# Reading a nanobody's interface with QueD

The target is QueD, an enzyme in the biosynthesis of the modified tRNA nucleoside queuosine. The site spans neighbouring strands near the end of its chain and a helical surface beside them.

Target sequence: MKLGLTTEFDAAHSLPGYQGKCACMHGHTYQVEMVVEGEVGEDGFVIDFYQLKKIIGATLQELDHSCLNDTLPNPTAESIALWIAERLKKEMETTSIKLYSLKLWEGKNKWVLID

Starting nanobody: EVQLVESGGGLVQPGGSLRLSCAASGQAISEFVMAWYRQAPGKGRELVAGILRSGTTNYADSVKGRFTISRDNAKNTLYLQMNSLRPEDTAVYYCVAGGAIFSSDNPQILMFNAYWGQGTLVTVSS

Folding the sequences together gives this model.
């Protein structure tokens, strides 16, 4: 069975420039669509939604209200999405669920999908 | 783990057709993004066609309108129908199963965490 959760975070990144990584910061709201897959347990749940929110929240906390250049050497939407997916996959290794897909929106019309 | 075995390659004249098959075992192909890559002699591997778990397809520009990717989940088999073959289509063709990344700016899929078949040779020659 698949569960979906959508959340957002705000972060900034620099454009290529002459002053350093954060000198010409451009802020974005990023929307993250996360789909996970797991078996329905005897309690009728795949996973507790509060636990699921905790997993994504811990991963996104490192990015939220930050300069992405501090976390990633080249913070393209693709590299951000891969970083999020890798961290979620690692966090889920001790759980009954696995990451099925991740979609990252940068603003309203740019997106990356990991399927 | 999934094991992938390609078949259907061979020698064909320009303008001819071939159908490649990829039989999968160990896991269901419905769990993966599936793709065909090819490698011409002395060249790198390039994407030919991909099919997402949703069934959405993606093609290299050089094969659009000539090649068709499809899969049969019940037979656990991926297909590539190749029509109007040209000498530049000569390559080893690989079946690939994995995840895919793509974007609004870069719509061609890139496979990752992928399992590869051994390949099947297609030669297009007069």
């Amino acid at each position: 069975m698949k569960l979906g959760l959508t959340t957002e975070f705000d972060a900034a990144h620099s454009l290529p420039g002459y002053q350093g990584k954060c000198a010409c910061m451009h802020g974005h709201t990023y929307q993250v669509e996360m789909v996970v897959e797991g078996e329905v347990g005897e309690d009728g749940f795949v996973i507790d939604f509060y636990q699921l929110k905790k997993i994504i929240g811990a991963t996104l906390q490192e990015l939220d209200h930050s300069c992405l250049n501090d976390t990633l050497p080249n913070p393209t939407a693709e590299s951000i999405a891969l970083w999020i997916a890798e961290r979620l996959k690692k966090e889920m290794e001790t759980t009954s669920i696995k990451l099925y897909s991740l979609k990252l929106w940068e603003g309203k019309n740019k997106w990356v999908l990991i399927d | 783990e999934v094991q992938l075995v390609e078949s259907g390659g061979g020698l064909v004249q320009p303008g001819g057709s071939l159908r490649l098959s990829c039989a999968a075992s160990g896991q269901a192909i419905s769990e993966f993004v599936m793709a065909w890559y090819r490698q011409a002699p002395g060249k790198g591997r390039e994407l030919v066609a991909g099919i997402l778990r949703s069934g959405t397809t993606n093609y290299a520009d050089s094969v659009k309108g000539r090649f068709t990717i499809s899969r049969d989940n019940a037979k656990n088999t991926l297909y590539l129908q190749m029509n109007s073959l040209r000498p530049e289509d000569t390559a080893v063709y690989y079946c690939v199963a994995g995840g895919a990344i793509f974007s609004s700016d870069n719509p061609q899929i890139l496979m990752f965490n992928a399992y590869w078949g051994q390949g099947t040779l297609v030669t297009v020659s007069s």

All structures and binding outcomes here are computed, and none has been measured. Numbering runs sequentially along each chain, without an antibody scheme.

At the start, the binder's CDR3 loop lies along a target strand, with Ala100, Phe102 and Ser104 making backbone hydrogen bonds to target Asp115, Leu113 and Trp111, respectively. From CDR2, binder Arg53 reaches target Tyr100 and Asp115.

## 1. R53K and F102L

What do R53K and F102L together do to binding? They are predicted to strengthen it, and this mutant becomes the running best.

Binder Lys53 keeps arginine's contacts with target Tyr100 and Asp115, including the salt bridge, and adds a backbone hydrogen bond to Asp115. Binder Leu102 rests against target Trp111 and Leu113, as phenylalanine did. Because the edits arrive together, neither can take the credit alone.

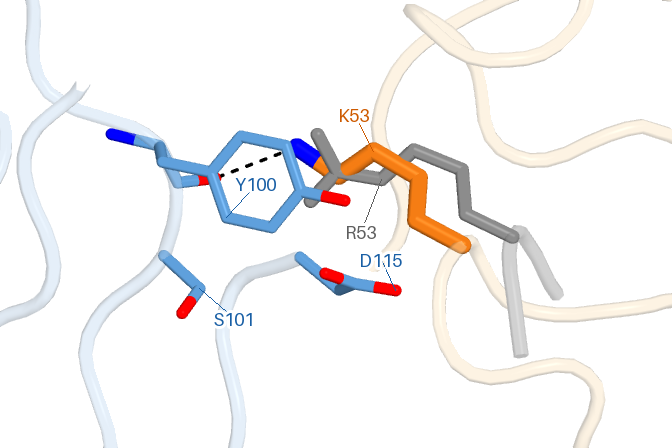
R53K near target Tyr100, Ser101 and Asp115, with the old side chain gray, the new one orange and target residues blue. Only one of the repeated predictions is pictured each time, with dashes for its possible hydrogen bonds; the description keeps to bonds found in a majority of the models.

## 2. A100L and F112L

Where should a mutant with A100L and F112L rank against the running best? Far below it, by prediction, so both edits are dropped.

Beforehand, binder Ala100 pairs its backbone with target Asp115, and binder Phe112 lies against target Ile114. Afterwards, the nanobody cannot be placed reliably. Leucine may crowd the strand pairing at position 100, but either edit could be responsible.

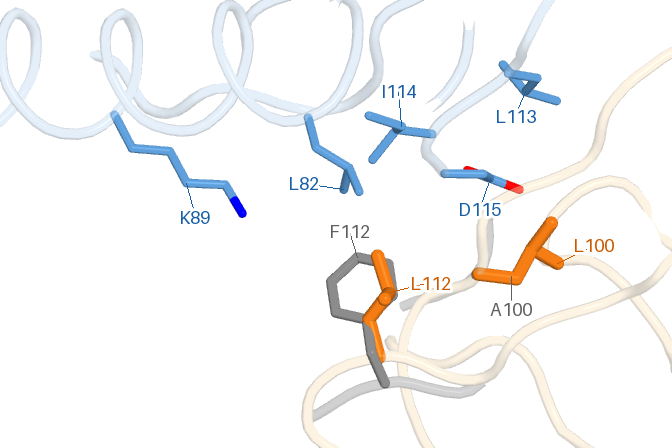
A100L and F112L with target Leu82, Ile114 and Asp115.

## 3. I101L

If the running best acquires I101L, which way does binding move? Probably nowhere: the prediction is about level, and isoleucine stays.

Binder Ile101 nestles among target Glu78, Leu82, Val112 and Ile114, where helix meets strand. Leucine keeps all but Ile114, suggesting that a similarly sized aliphatic side chain serves about as well.

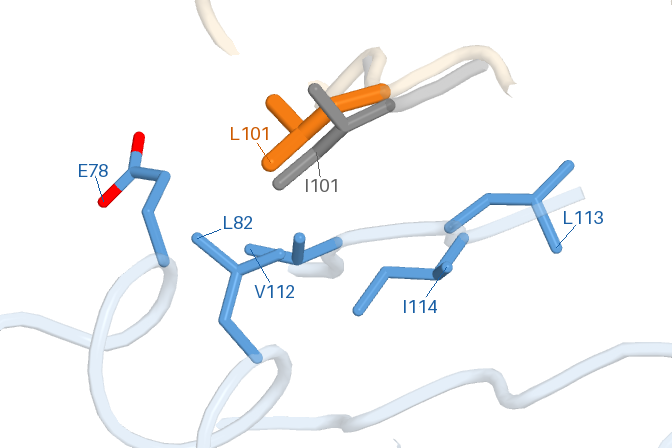
I101L among target Glu78, Leu82, Val112 and Ile114.

## 4. K53N

Is K53N better, worse or a tie? It is predicted to be far worse, and lysine stays.

Binder Lys53 forms a salt bridge with target Asp115 and a hydrogen bond to the backbone of target Tyr100. The mutant yields no dependable complex. Asparagine is shorter and neutral, so it plausibly lacks the reach and charge that lysine and arginine share.

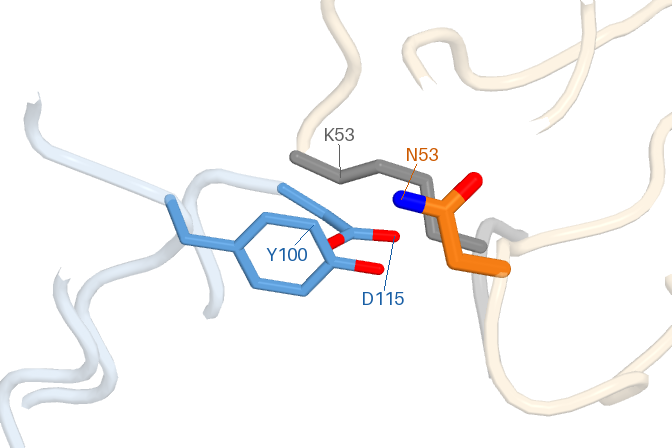
K53N laid onto the earlier design's pose, beside target Tyr100 and Asp115.

## 5. G99R

Is the G99R mutant predicted to bind more strongly? Yes, and it becomes the running best.

Binder Gly99 only grazes target Asp115. Arginine lies against that residue and hydrogen-bonds to the backbone of target Leu99 and Tyr100, a natural job for a long side chain tipped with donors. Elsewhere, binder Asp105 gains a salt bridge with target Lys110, which may also help.

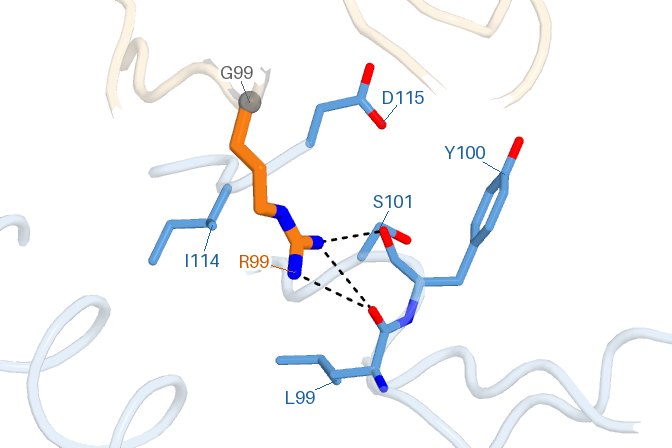
G99R with target Leu99, Tyr100 and Asp115.

## 6. S104R

Does S104R gain or lose affinity? It loses a great deal of predicted affinity, so serine stays.

Binder Ser104 sits against target Trp111 and hydrogen-bonds to its backbone through both main chain and side chain. With arginine, the binding arrangement is uncertain. A long side chain probably cannot reproduce the close approach of serine's hydroxyl.

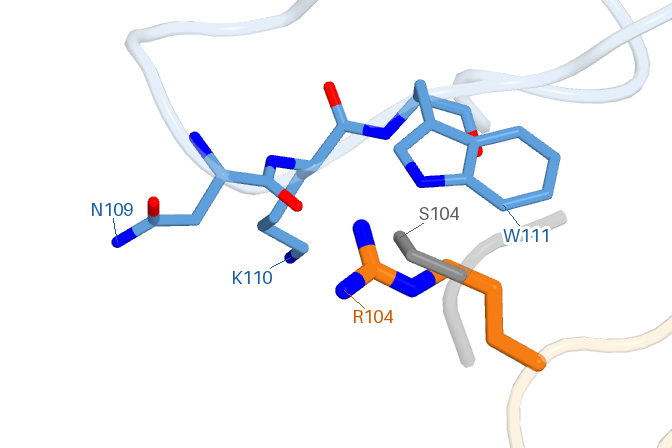
S104R laid onto the earlier design's pose, beside target Asn109, Lys110 and Trp111.

## 7. I101Y

What does I101Y do to binding? It sharply weakens predicted binding and is set aside.

Tyrosine keeps isoleucine's contacts with target Glu78 and Val112 but loses Leu82 and Ile114. Binder Arg99 trades its hydrogen bond to the target's Tyr100 backbone for one to the Asp115 backbone, and nears the positive target Lys89. Binder Ser103 loses a hydrogen bond to target Glu78. The ring seems to displace the loop.

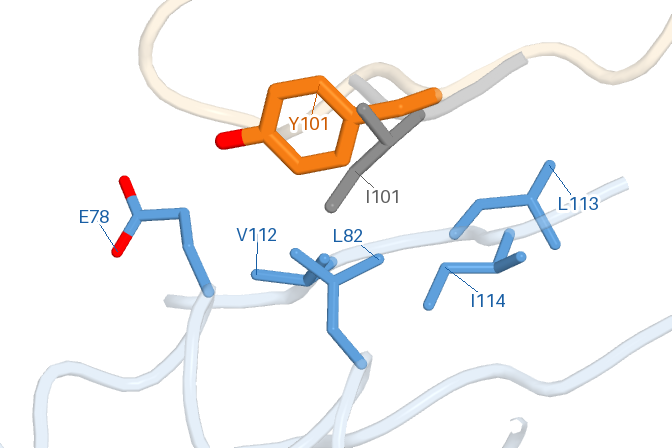
I101Y among target Glu78, Leu82, Val112 and Ile114.

## 8. S103F

How should S103F rank against the running best? Far below it in predicted binding, so serine remains.

Binder Ser103 hydrogen-bonds to target Glu78 and touches target Val112. The mutant has no trustworthy structure to inspect, but phenylalanine lacks the hydroxyl and may be too large for this space.

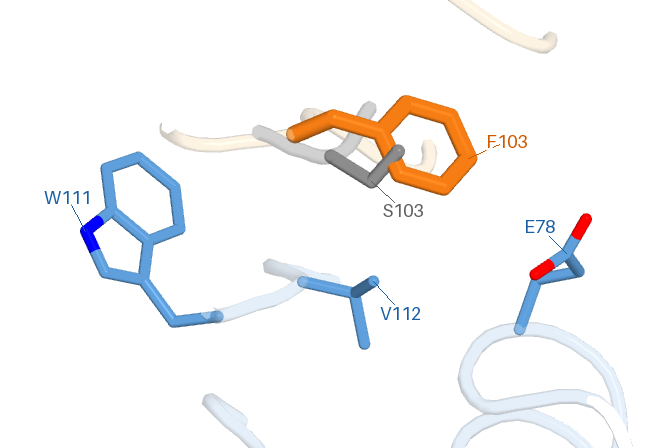
S103F beside target Glu78, Trp111 and Val112.

## 9. S103K and S104F

Suppose the running best takes on S103K and S104F: where does binding go? Most likely steeply downward, the prediction says, and neither edit is kept.

The serines hydrogen-bond to target Glu78 and Trp111, respectively, while their replacements leave the complex poorly defined. Lysine might seem a good partner for glutamate, but its effect cannot be separated from that of the bulky phenylalanine.

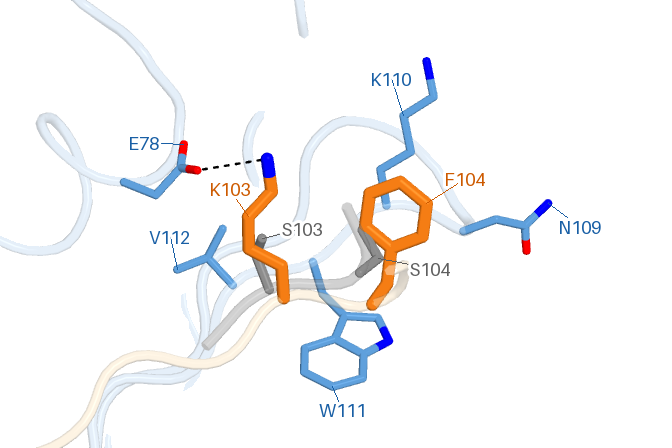
S103K and S104F with target Glu78, Lys110, Trp111 and Val112.

## 10. I101W

Would you call I101W better, worse or a tie? Far worse, as modelled, and isoleucine stays.

Tryptophan still meets target Glu78 and Ile114 but gives up Leu82 and Val112. Hydrogen bonds from binder Arg99 to target Tyr100 and from binder Ser103 to target Glu78 also disappear. Both aromatic replacements lose Leu82 while leucine keeps it, suggesting a recess that fits large rings poorly.

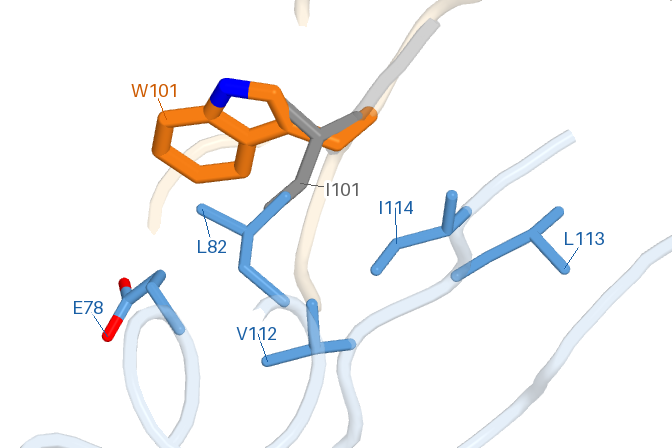
I101W among target Glu78, Leu82, Val112 and Ile114.

## 11. L52I

Is the L52I mutant expected to bind more strongly? No, it is expected to bind more weakly, so leucine stays.

Either side chain only brushes target Leu113 and Asp115. The losses lie elsewhere: binder Lys53's salt bridge with target Asp115, and the hydrogen bonds of binder Arg99 and Ser103 to target Tyr100 and Glu78. Branching closer to the backbone may shift the neighbouring loops.

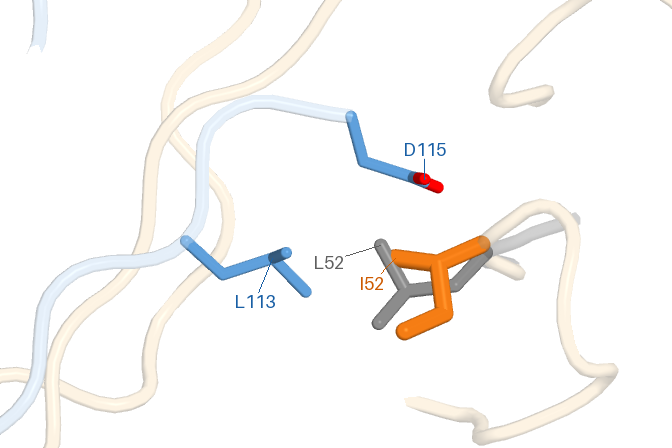
L52I near target Leu113 and Asp115.

## 12. S103D

Does affinity rise or fall with S103D? Computed affinity falls heavily, and the edit is dropped.

Aspartate still touches target Val112, but it puts a negative charge beside target Glu78, where serine offered a hydrogen bond. Repulsion is the likely cost. Binder Asp105 also loses its salt bridge with target Lys110.

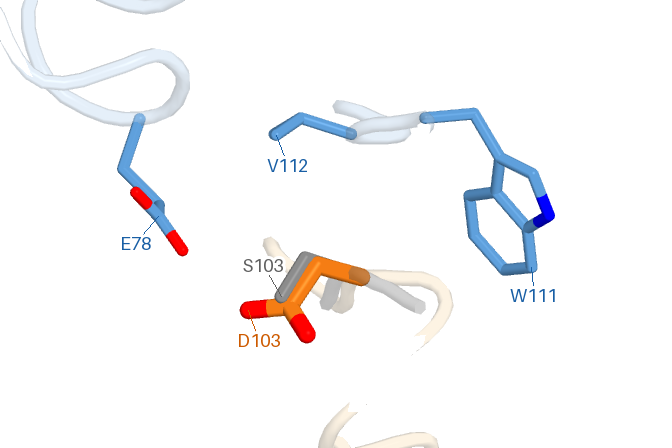
S103D beside target Glu78, Trp111 and Val112.

## 13. L52I and L102I

What happens to binding with L52I and L102I together? It is predicted to weaken, and both leucines stay.

The edited positions keep their contacts. However, binder Arg99 loses contacts with target Tyr100 and Asp115 and approaches target Lys89, while binder Ile101 leaves target Val112. Binder Asp105 gains packing against target Lys110. Since L52I alone also ranks lower, we cannot blame L102I.

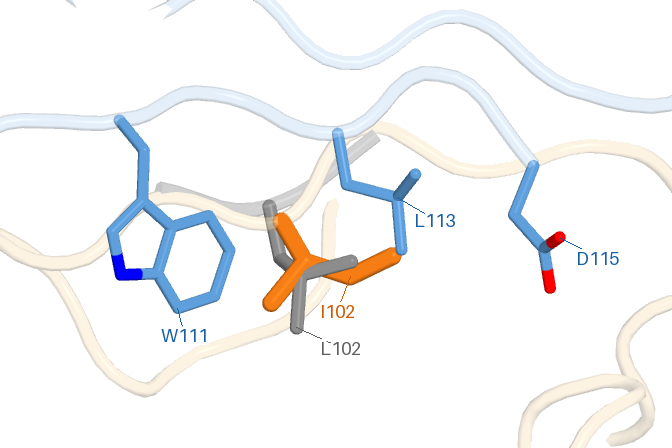
L102I with target Trp111, Leu113 and Asp115.

## 14. L102Q and D105Q

Where does a mutant with L102Q and D105Q rank? Far below the running best in predicted binding, so neither edit carries forward.

Binder Gln102 keeps the backbone pairing and the contact with target Trp111, but no longer packs against target Leu113. Binder Gln105 scarcely reaches target Lys110, and the salt bridge is gone. Lost hydrophobic contact, lost charge or both could matter.

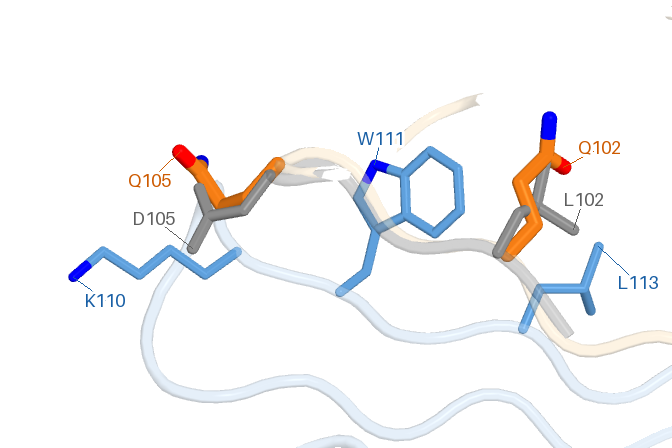
L102Q and D105Q with target Lys110, Trp111 and Leu113.

## 15. F112M

Which way would binding move with F112M? Probably neither way: the prediction stays about flat, and phenylalanine is retained.

In the running best, binder Phe112 lies against target Leu82 and Ile114. Methionine keeps only Leu82, which suggests that a flexible hydrophobic side chain can stand in for the ring.

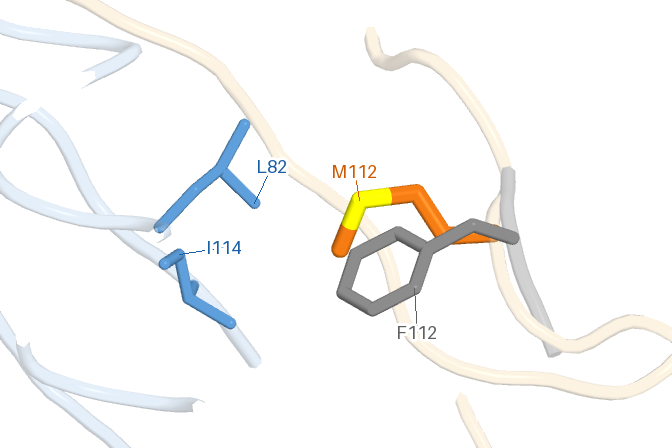
F112M near target Leu82 and Ile114.

## 16. L110R

Does the L110R mutant gain or lose affinity? It gains predicted affinity and becomes the running best.

Binder Leu110 has no consistent contact with the target. Arginine forms a salt bridge with target Glu78, and binder Ser103 now packs against that glutamate too. The gain plausibly comes from bringing an opposite charge within its reach.

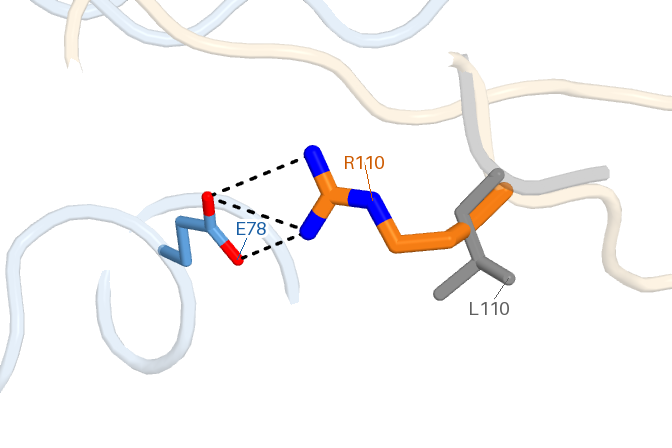
L110R beside target Glu78.

## What QueD wants from a binder

The overall best carries R53K, G99R, F102L and L110R, and its predicted binding is far better than that of the start.

Final sequence: EVQLVESGGGLVQPGGSLRLSCAASGQAISEFVMAWYRQAPGKGRELVAGILKSGTTNYADSVKGRFTISRDNAKNTLYLQMNSLRPEDTAVYYCVAGRAILSSDNPQIRMFNAYWGQGTLVTVSS

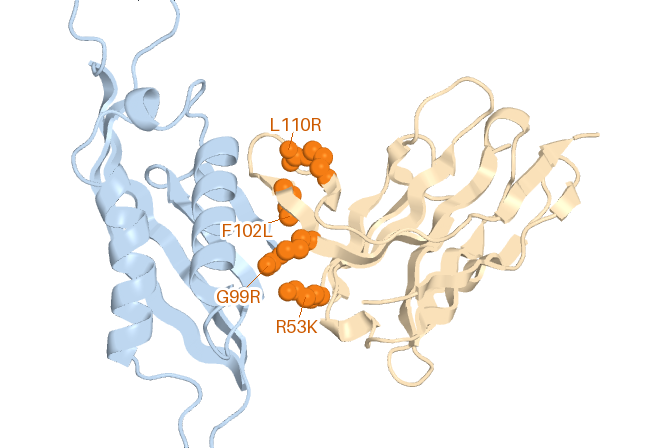
The whole final complex, with the target pale blue, the binder pale orange and side chains that differ from the start as orange spheres.

The predictions favor a CDR3 that pairs with the target strand from Trp111 to Asp115 through the backbones of binder positions 100, 102 and 104. Along the binder, they favor isoleucine or leucine at 101, a hydrophobic side chain such as leucine at 102, serines at 103 and 104, and phenylalanine or methionine at 112.

Around this core, they favor long, positive side chains: binder Lys53 for target Asp115, binder Arg99 for the target backbone at Leu99 and Tyr100, and binder Arg110 for target Glu78.

They disfavor large rings at binder positions 101 and 103, a negative charge at 103, arginine at 104, asparagine at 53 and isoleucine at 52. Binder Ala100 and Asp105 are prudent to keep, though the evidence for each comes only from paired edits.